Scientist: The target is a carboxymuconolactone decarboxylase-like domain-containing protein from Actinomycetes, possibly just one domain of it. The site spans a helical patch and the loop near its C-terminus.

The target sequence is: MARVPYRQRSDARDDVAIYDRLERERKIPTPNIFLALAHAPAQLDGLLTYAKSLRAAGELGKELRELAILSMSYARGGGYISAHHEKDAIQAGITAEQLAVLRQQGDPTYAFSALQTAVIELGRSVGLGRSVTQEQWDAAAKHLDHKQMVQLTMTLCWYMQGEIMTQILDLDTEPDYQPQLPAAKT

The starting 94-residue minibinder is: MKVTMKKGKPITLNIETTMKDVEGKEIPVTIALVQIEKGDKVNIDAFIFDEKGNLLNLGHAKHVEVPAEEVKEIYEKSKDLVEVAEKLLALFQQ

Computed backbone of the complex, before any changes:
Amino acid sequence: MARVPYRQRSDARDDVAIYDRLERERKIPTPNIFLALAHAPAQLDGLLTYAKSLRAAGELGKELRELAILSMSYARGGGYISAHHEKDAIQAGITAEQLAVLRQQGDPTYAFSALQTAVIELGRSVGLGRSVTQEQWDAAAKHLDHKQMVQLTMTLCWYMQGEIMTQILDLDTEPDYQPQLPAAKT
Amino acid sequence: MKVTMKKGKPITLNIETTMKDVEGKEIPVTIALVQIEKGDKVNIDAFIFDEKGNLLNLGHAKHVEVPAEEVKEIYEKSKDLVEVAEKLLALFQQ
Repeated sequence: MARVPYRQRSDARDDVAIYDRLERERKIPTPNIFLALAHAPAQLDGLLTYAKSLRAAGELGKELRELAILSMSYARGGGYISAHHEKDAIQAGITAEQLAVLRQQGDPTYAFSALQTAVIELGRSVGLGRSVTQEQWDAAAKHLDHKQMVQLTMTLCWYMQGEIMTQILDLDTEPDYQPQLPAAKT
Repeated sequence: MKVTMKKGKPITLNIETTMKDVEGKEIPVTIALVQIEKGDKVNIDAFIFDEKGNLLNLGHAKHVEVPAEEVKEIYEKSKDLVEVAEKLLALFQQ
């Protein structure tokens, strides 16, 4: 159960601009993480600008971005970030077979390219809090230029920050991102 | 129910059937049962897609872990893929 109440537009008298931005820039409904962070609207406004820049600078491509995010999130074990990003991964072309390997933190070489494998291994190291080795860096940098490697780094760190925020705030995963099967609710 | 199998690593059963949504409405779905061998166990994930390809069971972090011999027996003793699918799906209800 969240450690702060989810701050709704109806709770805000004078500072509704952040909700106008959320509604304008994101599809409804607003995720719980942003409703929790809306207690600090100035800081949330800055975070939304940064997050948007990471998505808009799509030189990694949607598929690699989602592989990095999920690999980090599954290794971390938090659940909130991965629940939100599985849909994005499927939409980016990641197959059920590939998603199963990511969820189980299995050997990626059977289902992924060399570049994809390198990105997955980097993400797992970040999620586990392990040092990234030169060998891991080189495996990805063989295929990606410096701008892409820096964008990958920034993306991993941004979503790792998100994992930590959801755990500190003890956020609830929204019903739309929970299993829709009767048995899966337990 | 129509069941097809994608052989390889991993093995996937694709099950075309219907399910009730959270409001009780019967909708057509495809359930992908992805079976990954890990030592003497098989880990099985279920992915449920609607007709448009949307994943309906988002955030499913757990899988069913089953002894590999039990899975082998299910395949060997079932009369067709429909029976295999029914037996594998039953593992998720426990």

How do they meet?

Colleague: Every structure and binding outcome here is computed, and none is measured. The binder's strands lay V34, I36 and F47 across the target's helical stretch from A96 to Q104. A binder loop sets L55 against target I90, and L58 against target K87 and Y177.

Scientist: For the first step, how does K38Q+L55V change binding?

Colleague: It erodes predicted binding. Binder K38, on strand 3, normally hydrogen-bonds to the backbone of target Q104, while L55 covers target I90. Shorter side chains might reach neither, but the variant has no reliable pose, and the blame can't be divided.

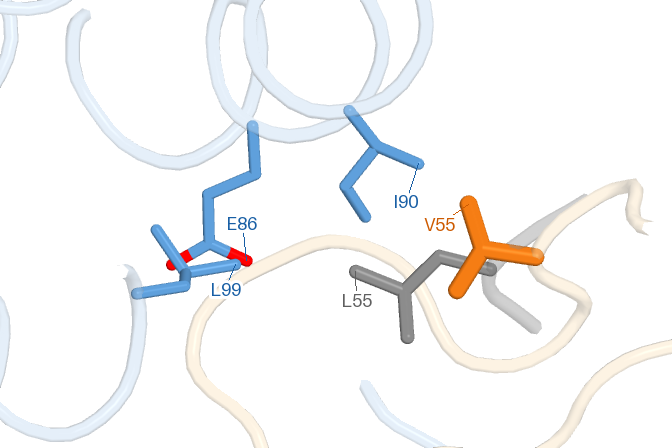
L55V is shown near target E86, I90 and L99, with the old side chain gray, the new one orange and target residues blue. The close-ups each come from a single predicted structure, whose polar contacts are dashed; a bond that most other predictions lack is treated as absent in the text.

Scientist: Does K20Y improve recognition of the target?

Colleague: No, predicted recognition is about the same, so the starting design stays. On strand 2, the lysine has no steady partner. The tyrosine rests against target K185 and makes a backbone hydrogen bond with target A183. Binder L56 gains target P182, but L55 loses target I90, so the changes may cancel.

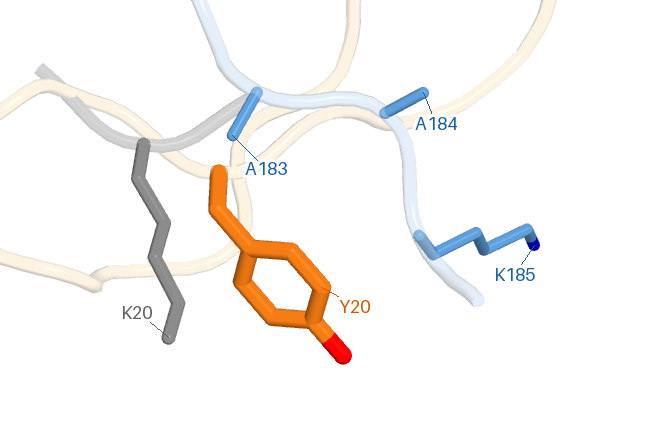
K20Y is shown with target A183, A184 and K185.

Scientist: Where does D45R+L58Y land relative to the best design so far?

Colleague: Far below it in the predictions, with no dependable pose. Binder D45, on strand 4, ordinarily touches target A100 and hydrogen-bonds to Q104. Arginine would bring positive charge near target R103, and tyrosine might crowd target K87 and Y177. Either could be responsible.

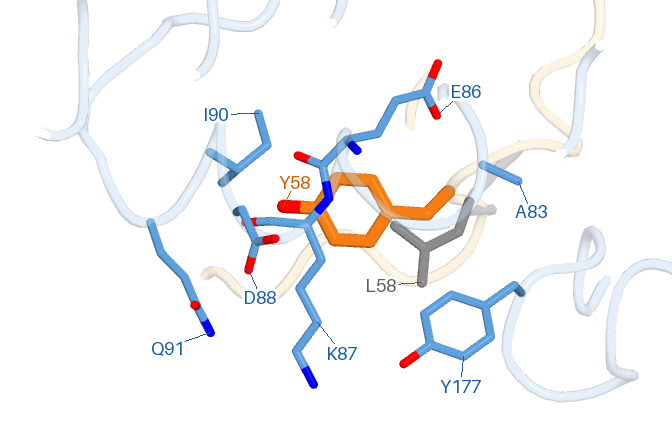
L58Y, laid onto the earlier design's pose, is shown amid target residues including E86, K87, I90 and Y177.

Scientist: Were the binder to carry A46W+L58A, how would it fare?

Colleague: Likely better, and both swaps are carried forward. On strand 4, alanine 46 only grazes target R103, and tryptophan only grazes R103 and P182. In the loop, A58 keeps target K87 but gives up Y177, while binder D45 gains a salt bridge to target R103. A smaller loop residue may let the binder settle, though this step isolates neither swap.

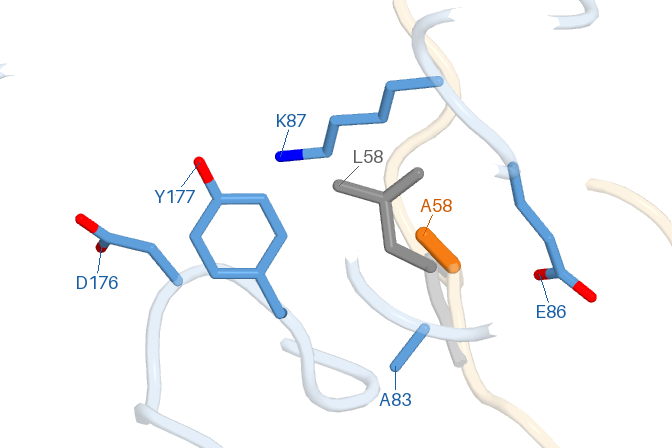
L58A is shown with target A83, E86, K87, D176 and Y177.

Scientist: Is the D45Q version a better binder than the best design so far?

Colleague: No, they're predicted to be on par, and D45 stays. Glutamine still touches target A100 and replaces the salt bridge to target R103 with a hydrogen bond and packing. Binder K38 also gains a hydrogen bond to target Q104. A neutral polar partner for the arginine seems sufficient.

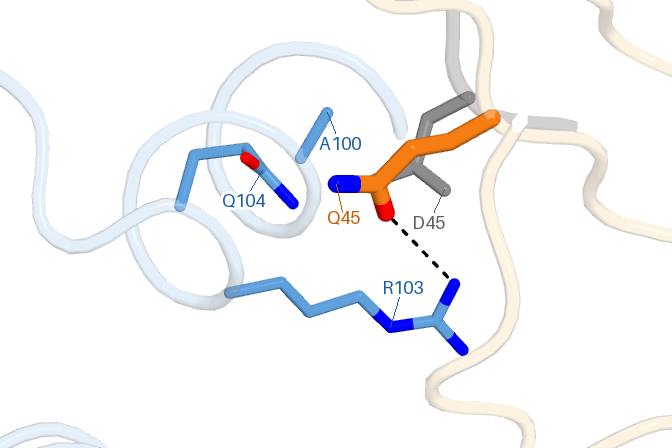
D45Q is shown with target A100, R103 and Q104.

Scientist: Briefly, what does L55W do to binding?

Colleague: It sharply erodes predicted binding. The loop's leucine lies against target E86 and I90, and tryptophan adds L99. Despite some gains elsewhere, binder F49 loses target I90, and H60 loses its backbone hydrogen bond to target R103. The large ring may displace its neighbours.

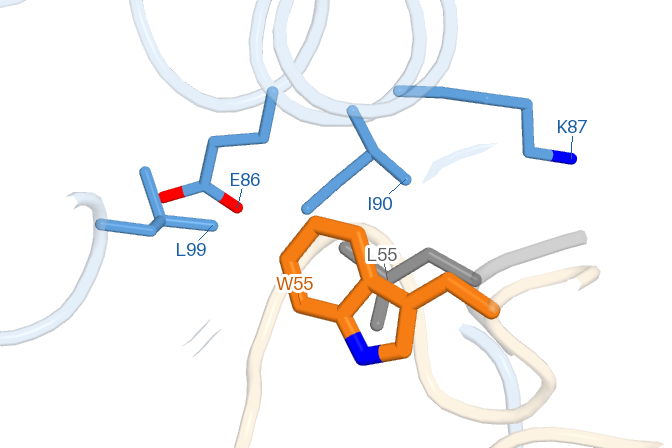
L55W is shown with target E86, K87, I90 and L99.

Scientist: Does L55Y confer improved recognition?

Colleague: No, modelled recognition worsens. Tyrosine keeps leucine's partners, reaches target L99 and hydrogen-bonds to target E86, so the contacts alone don't explain the drop. Taken with tryptophan's larger penalty, it suggests that aromatic bulk fits poorly here.

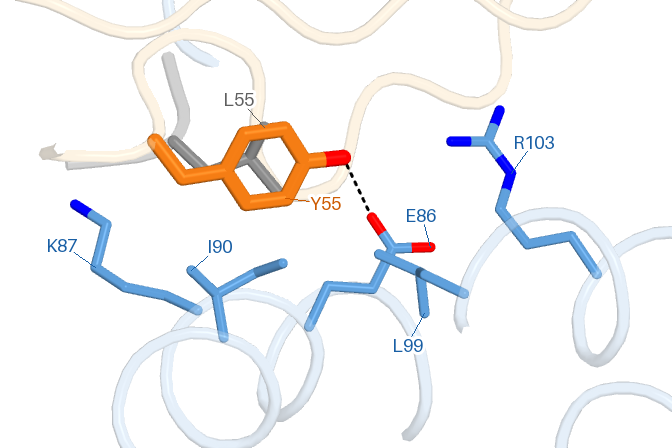
L55Y is shown with target E86, K87, I90, L99 and R103.

Scientist: Where does V34L land against the best design so far?

Colleague: Far below it, as computed. On strand 3, valine nestles against target A96, E97 and A100. Leucine loses A100, while binder I36 loses target V101 and binder D45 loses target A100. The longer side chain probably props the sheet away from the helix.

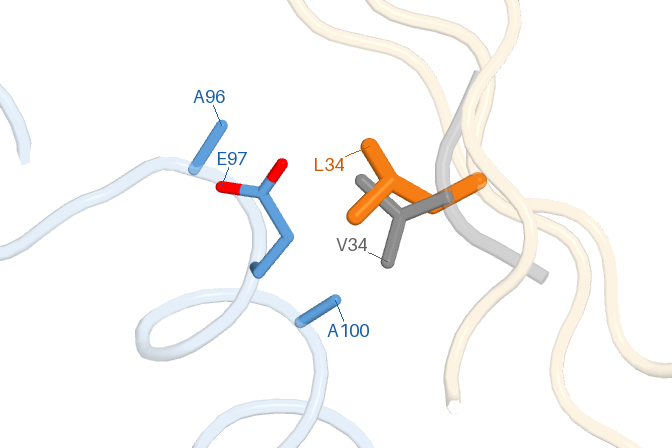
V34L is shown with target A96, E97 and A100.

Scientist: How would the binder fare with L55K+L56M?

Colleague: Likely far worse. Beforehand, binder L55 contacts target E86 and I90, and L56 shares a backbone hydrogen bond with target Q180. Afterwards, no trustworthy pose emerges. A charge beside the greasy I90 could be costly, but methionine's part is unknown.

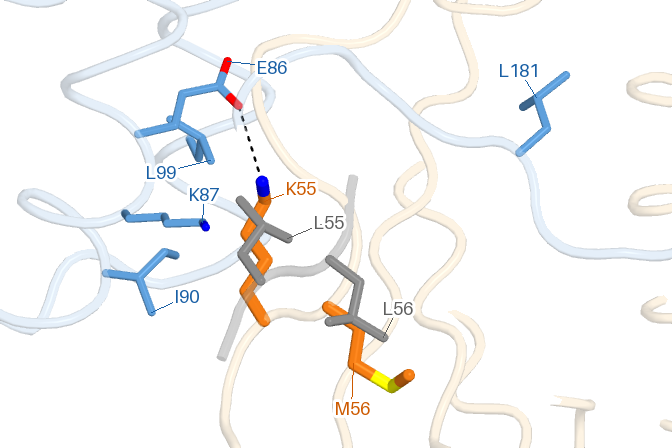
L55K+L56M is shown with target E86, K87, I90, L99 and L181.

Scientist: Does V22K make a better binder?

Colleague: Yes, it's predicted to bind better, and it becomes the best design so far. This loop valine has no steady target contact, whereas lysine reaches target D176 to form a salt bridge. Binder W46 and N57 also engage target Q180, and K38 bonds to the backbone of target Q104. Pairing charges at the rim may help secure the target's C-terminal loop.

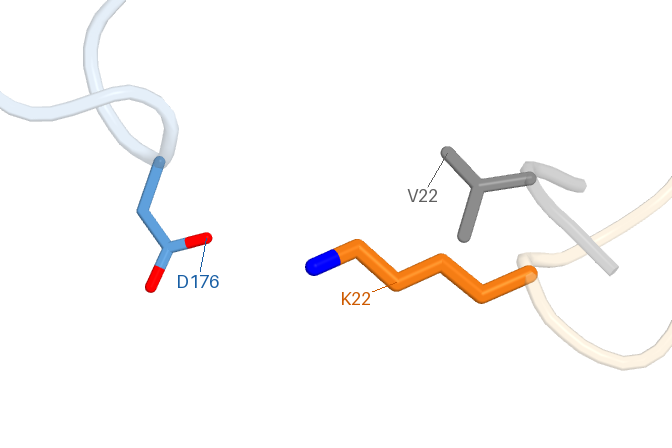
V22K is shown with target D176, with the old binder laid onto the new pose.

Scientist: How does A58I+G59Q change binding?

Colleague: It greatly weakens predicted binding. Isoleucine spreads beyond target K87 to A83, E86 and Y177. Glycine's backbone hydrogen-bonds to target E86 and R103, but glutamine keeps only E86. Binder I36 also loses target Q104, and the bond from W46 and packing from N57 to target Q180 disappear. The loop may be overfilled, by either swap or both.

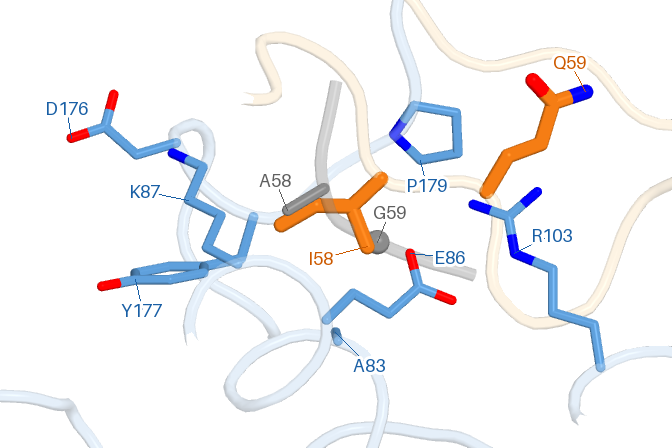
A58I+G59Q is shown amid target residues including A83, E86, K87, R103 and Y177.

Scientist: Does V34L+D45L improve recognition?

Colleague: No, predicted recognition is much worse, and the pose is uncertain. Binder V34 and D45 both normally touch target A100, and leucine can't reproduce aspartate's salt bridge to target R103. Since V34L alone is already very damaging, the cost of D45L remains unclear.

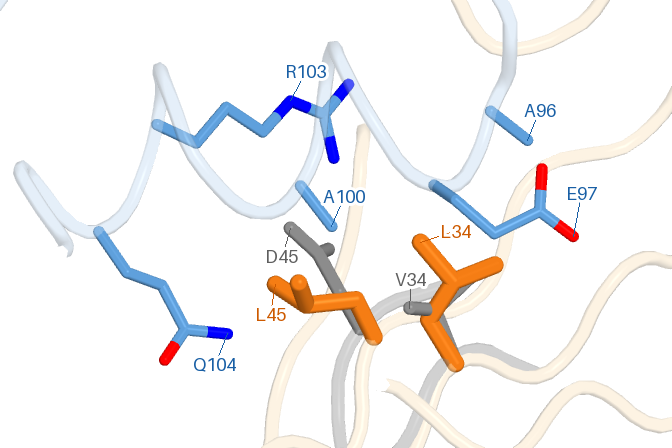
V34L+D45L, laid onto the earlier design's pose, is shown with target A96, E97, A100, R103 and Q104.

Scientist: Where does K62F land relative to the best design so far?

Colleague: Below it in the predictions. Neither residue at this loop position holds a steady target contact, so there's no direct explanation. Binder W46 loses its bond to target Q180, N57 leaves that same residue, and L89 leaves target P182, which suggests an indirect effect.

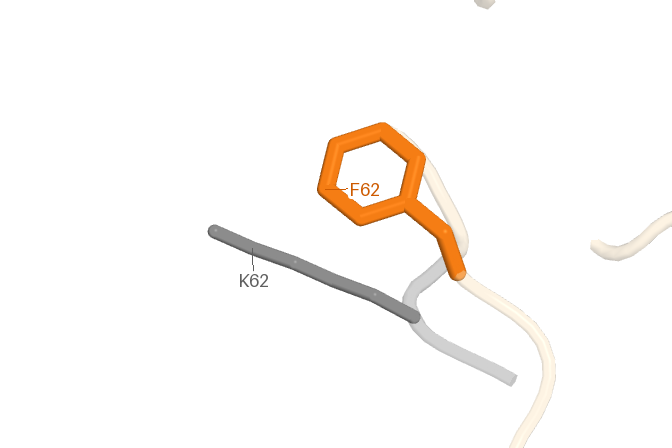
K62F is shown with no target residue close enough to be drawn.

Scientist: Were the binder to carry G59P, how would it do?

Colleague: Likely far worse. Glycine's backbone bonds to target E86 and R103 vanish, and proline merely brushes target R103 and P179. Binder A58 loses target K87 and W46 loses target Q180, despite new packing elsewhere. Proline lacks an amide hydrogen and restricts the backbone, which plausibly disrupts this loop.

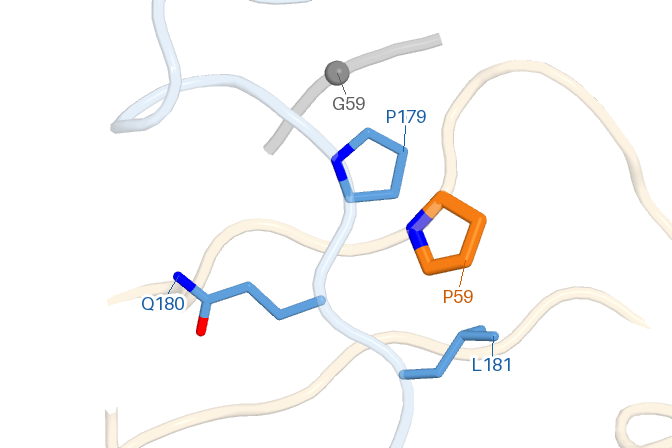
G59P is shown with target P179, Q180 and L181, with the old binder laid onto the new pose.

Scientist: Is the W46A version a better binder than the best design so far?

Colleague: Yes, it's expected to bind better, and the swap is kept. Tryptophan lies along target Q180, L181 and P182 and bonds to the Q180 backbone, whereas alanine touches only L181. The pose shifts: binder I31 gains target L181, I48 gains target P179, and K20 makes a backbone hydrogen bond to target Y177. Binder K38 and N43 lose hydrogen bonds to target Q104. Removing the ring may let the target's loop lie closer to the sheet.

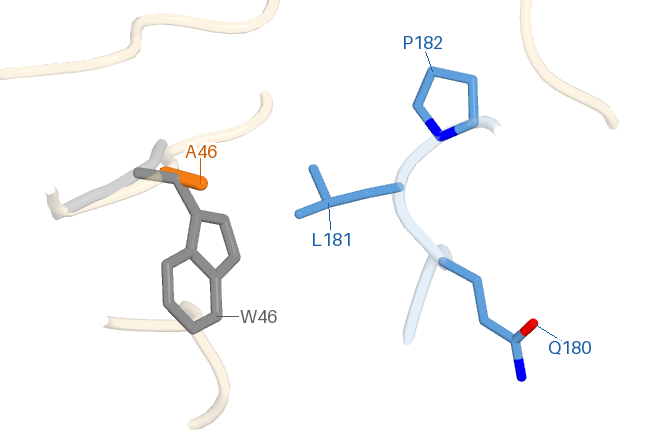
W46A is shown with target Q180, L181 and P182.

Scientist: Which design is best overall?

Colleague: That one, which is predicted to be far better than the start: MKVTMKKGKPITLNIETTMKDKEGKEIPVTIALVQIEKGDKVNIDAFIFDEKGNLLNAGHAKHVEVPAEEVKEIYEKSKDLVEVAEKLLALFQQ

Position 46 is alanine again, so only V22K and L58A separate it from the start. In its confidently modelled interface, binder K22 rests against target Y177 and no longer bridges to D176, so that salt bridge may not be lysine's whole contribution.

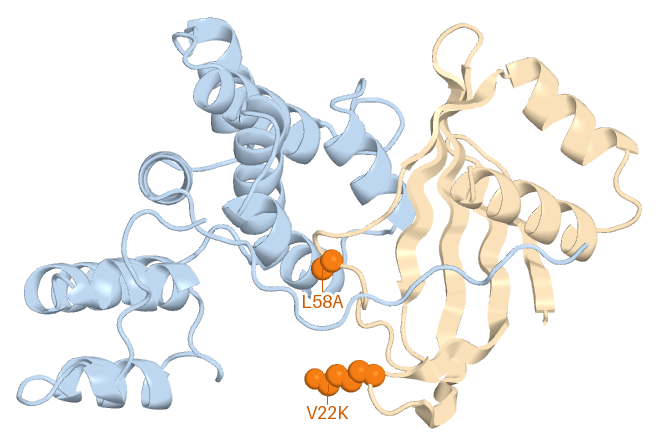
The final complex is shown with the target pale blue, the binder pale orange and the side chains that differ from the start as orange spheres.

Scientist: So what does this target want from a binder?

Colleague: The predictions favor a close-fitting hydrophobic face, with binder V34, I36, F47 and F49 covering the target's helical patch around I90, A96 and A100. Position 34 does much better with valine than leucine. Binder position 45 suits a polar partner for target R103, either aspartate or glutamine.

In the binder's loop, they favor leucine at 55, a small alanine at 58 and glycine at 59, whose backbone bonds to target E86. Toward the target's C-terminal loop, they favor lysine at binder 22 and alanine at 46, with binder I31 and I48 against target L181.

They disfavor aromatics at binder 55, proline at 59, added bulk at 58 and 59 together, and phenylalanine at 62. On this surface, a larger side chain that touches more of the target often comes with a poorer predicted fit.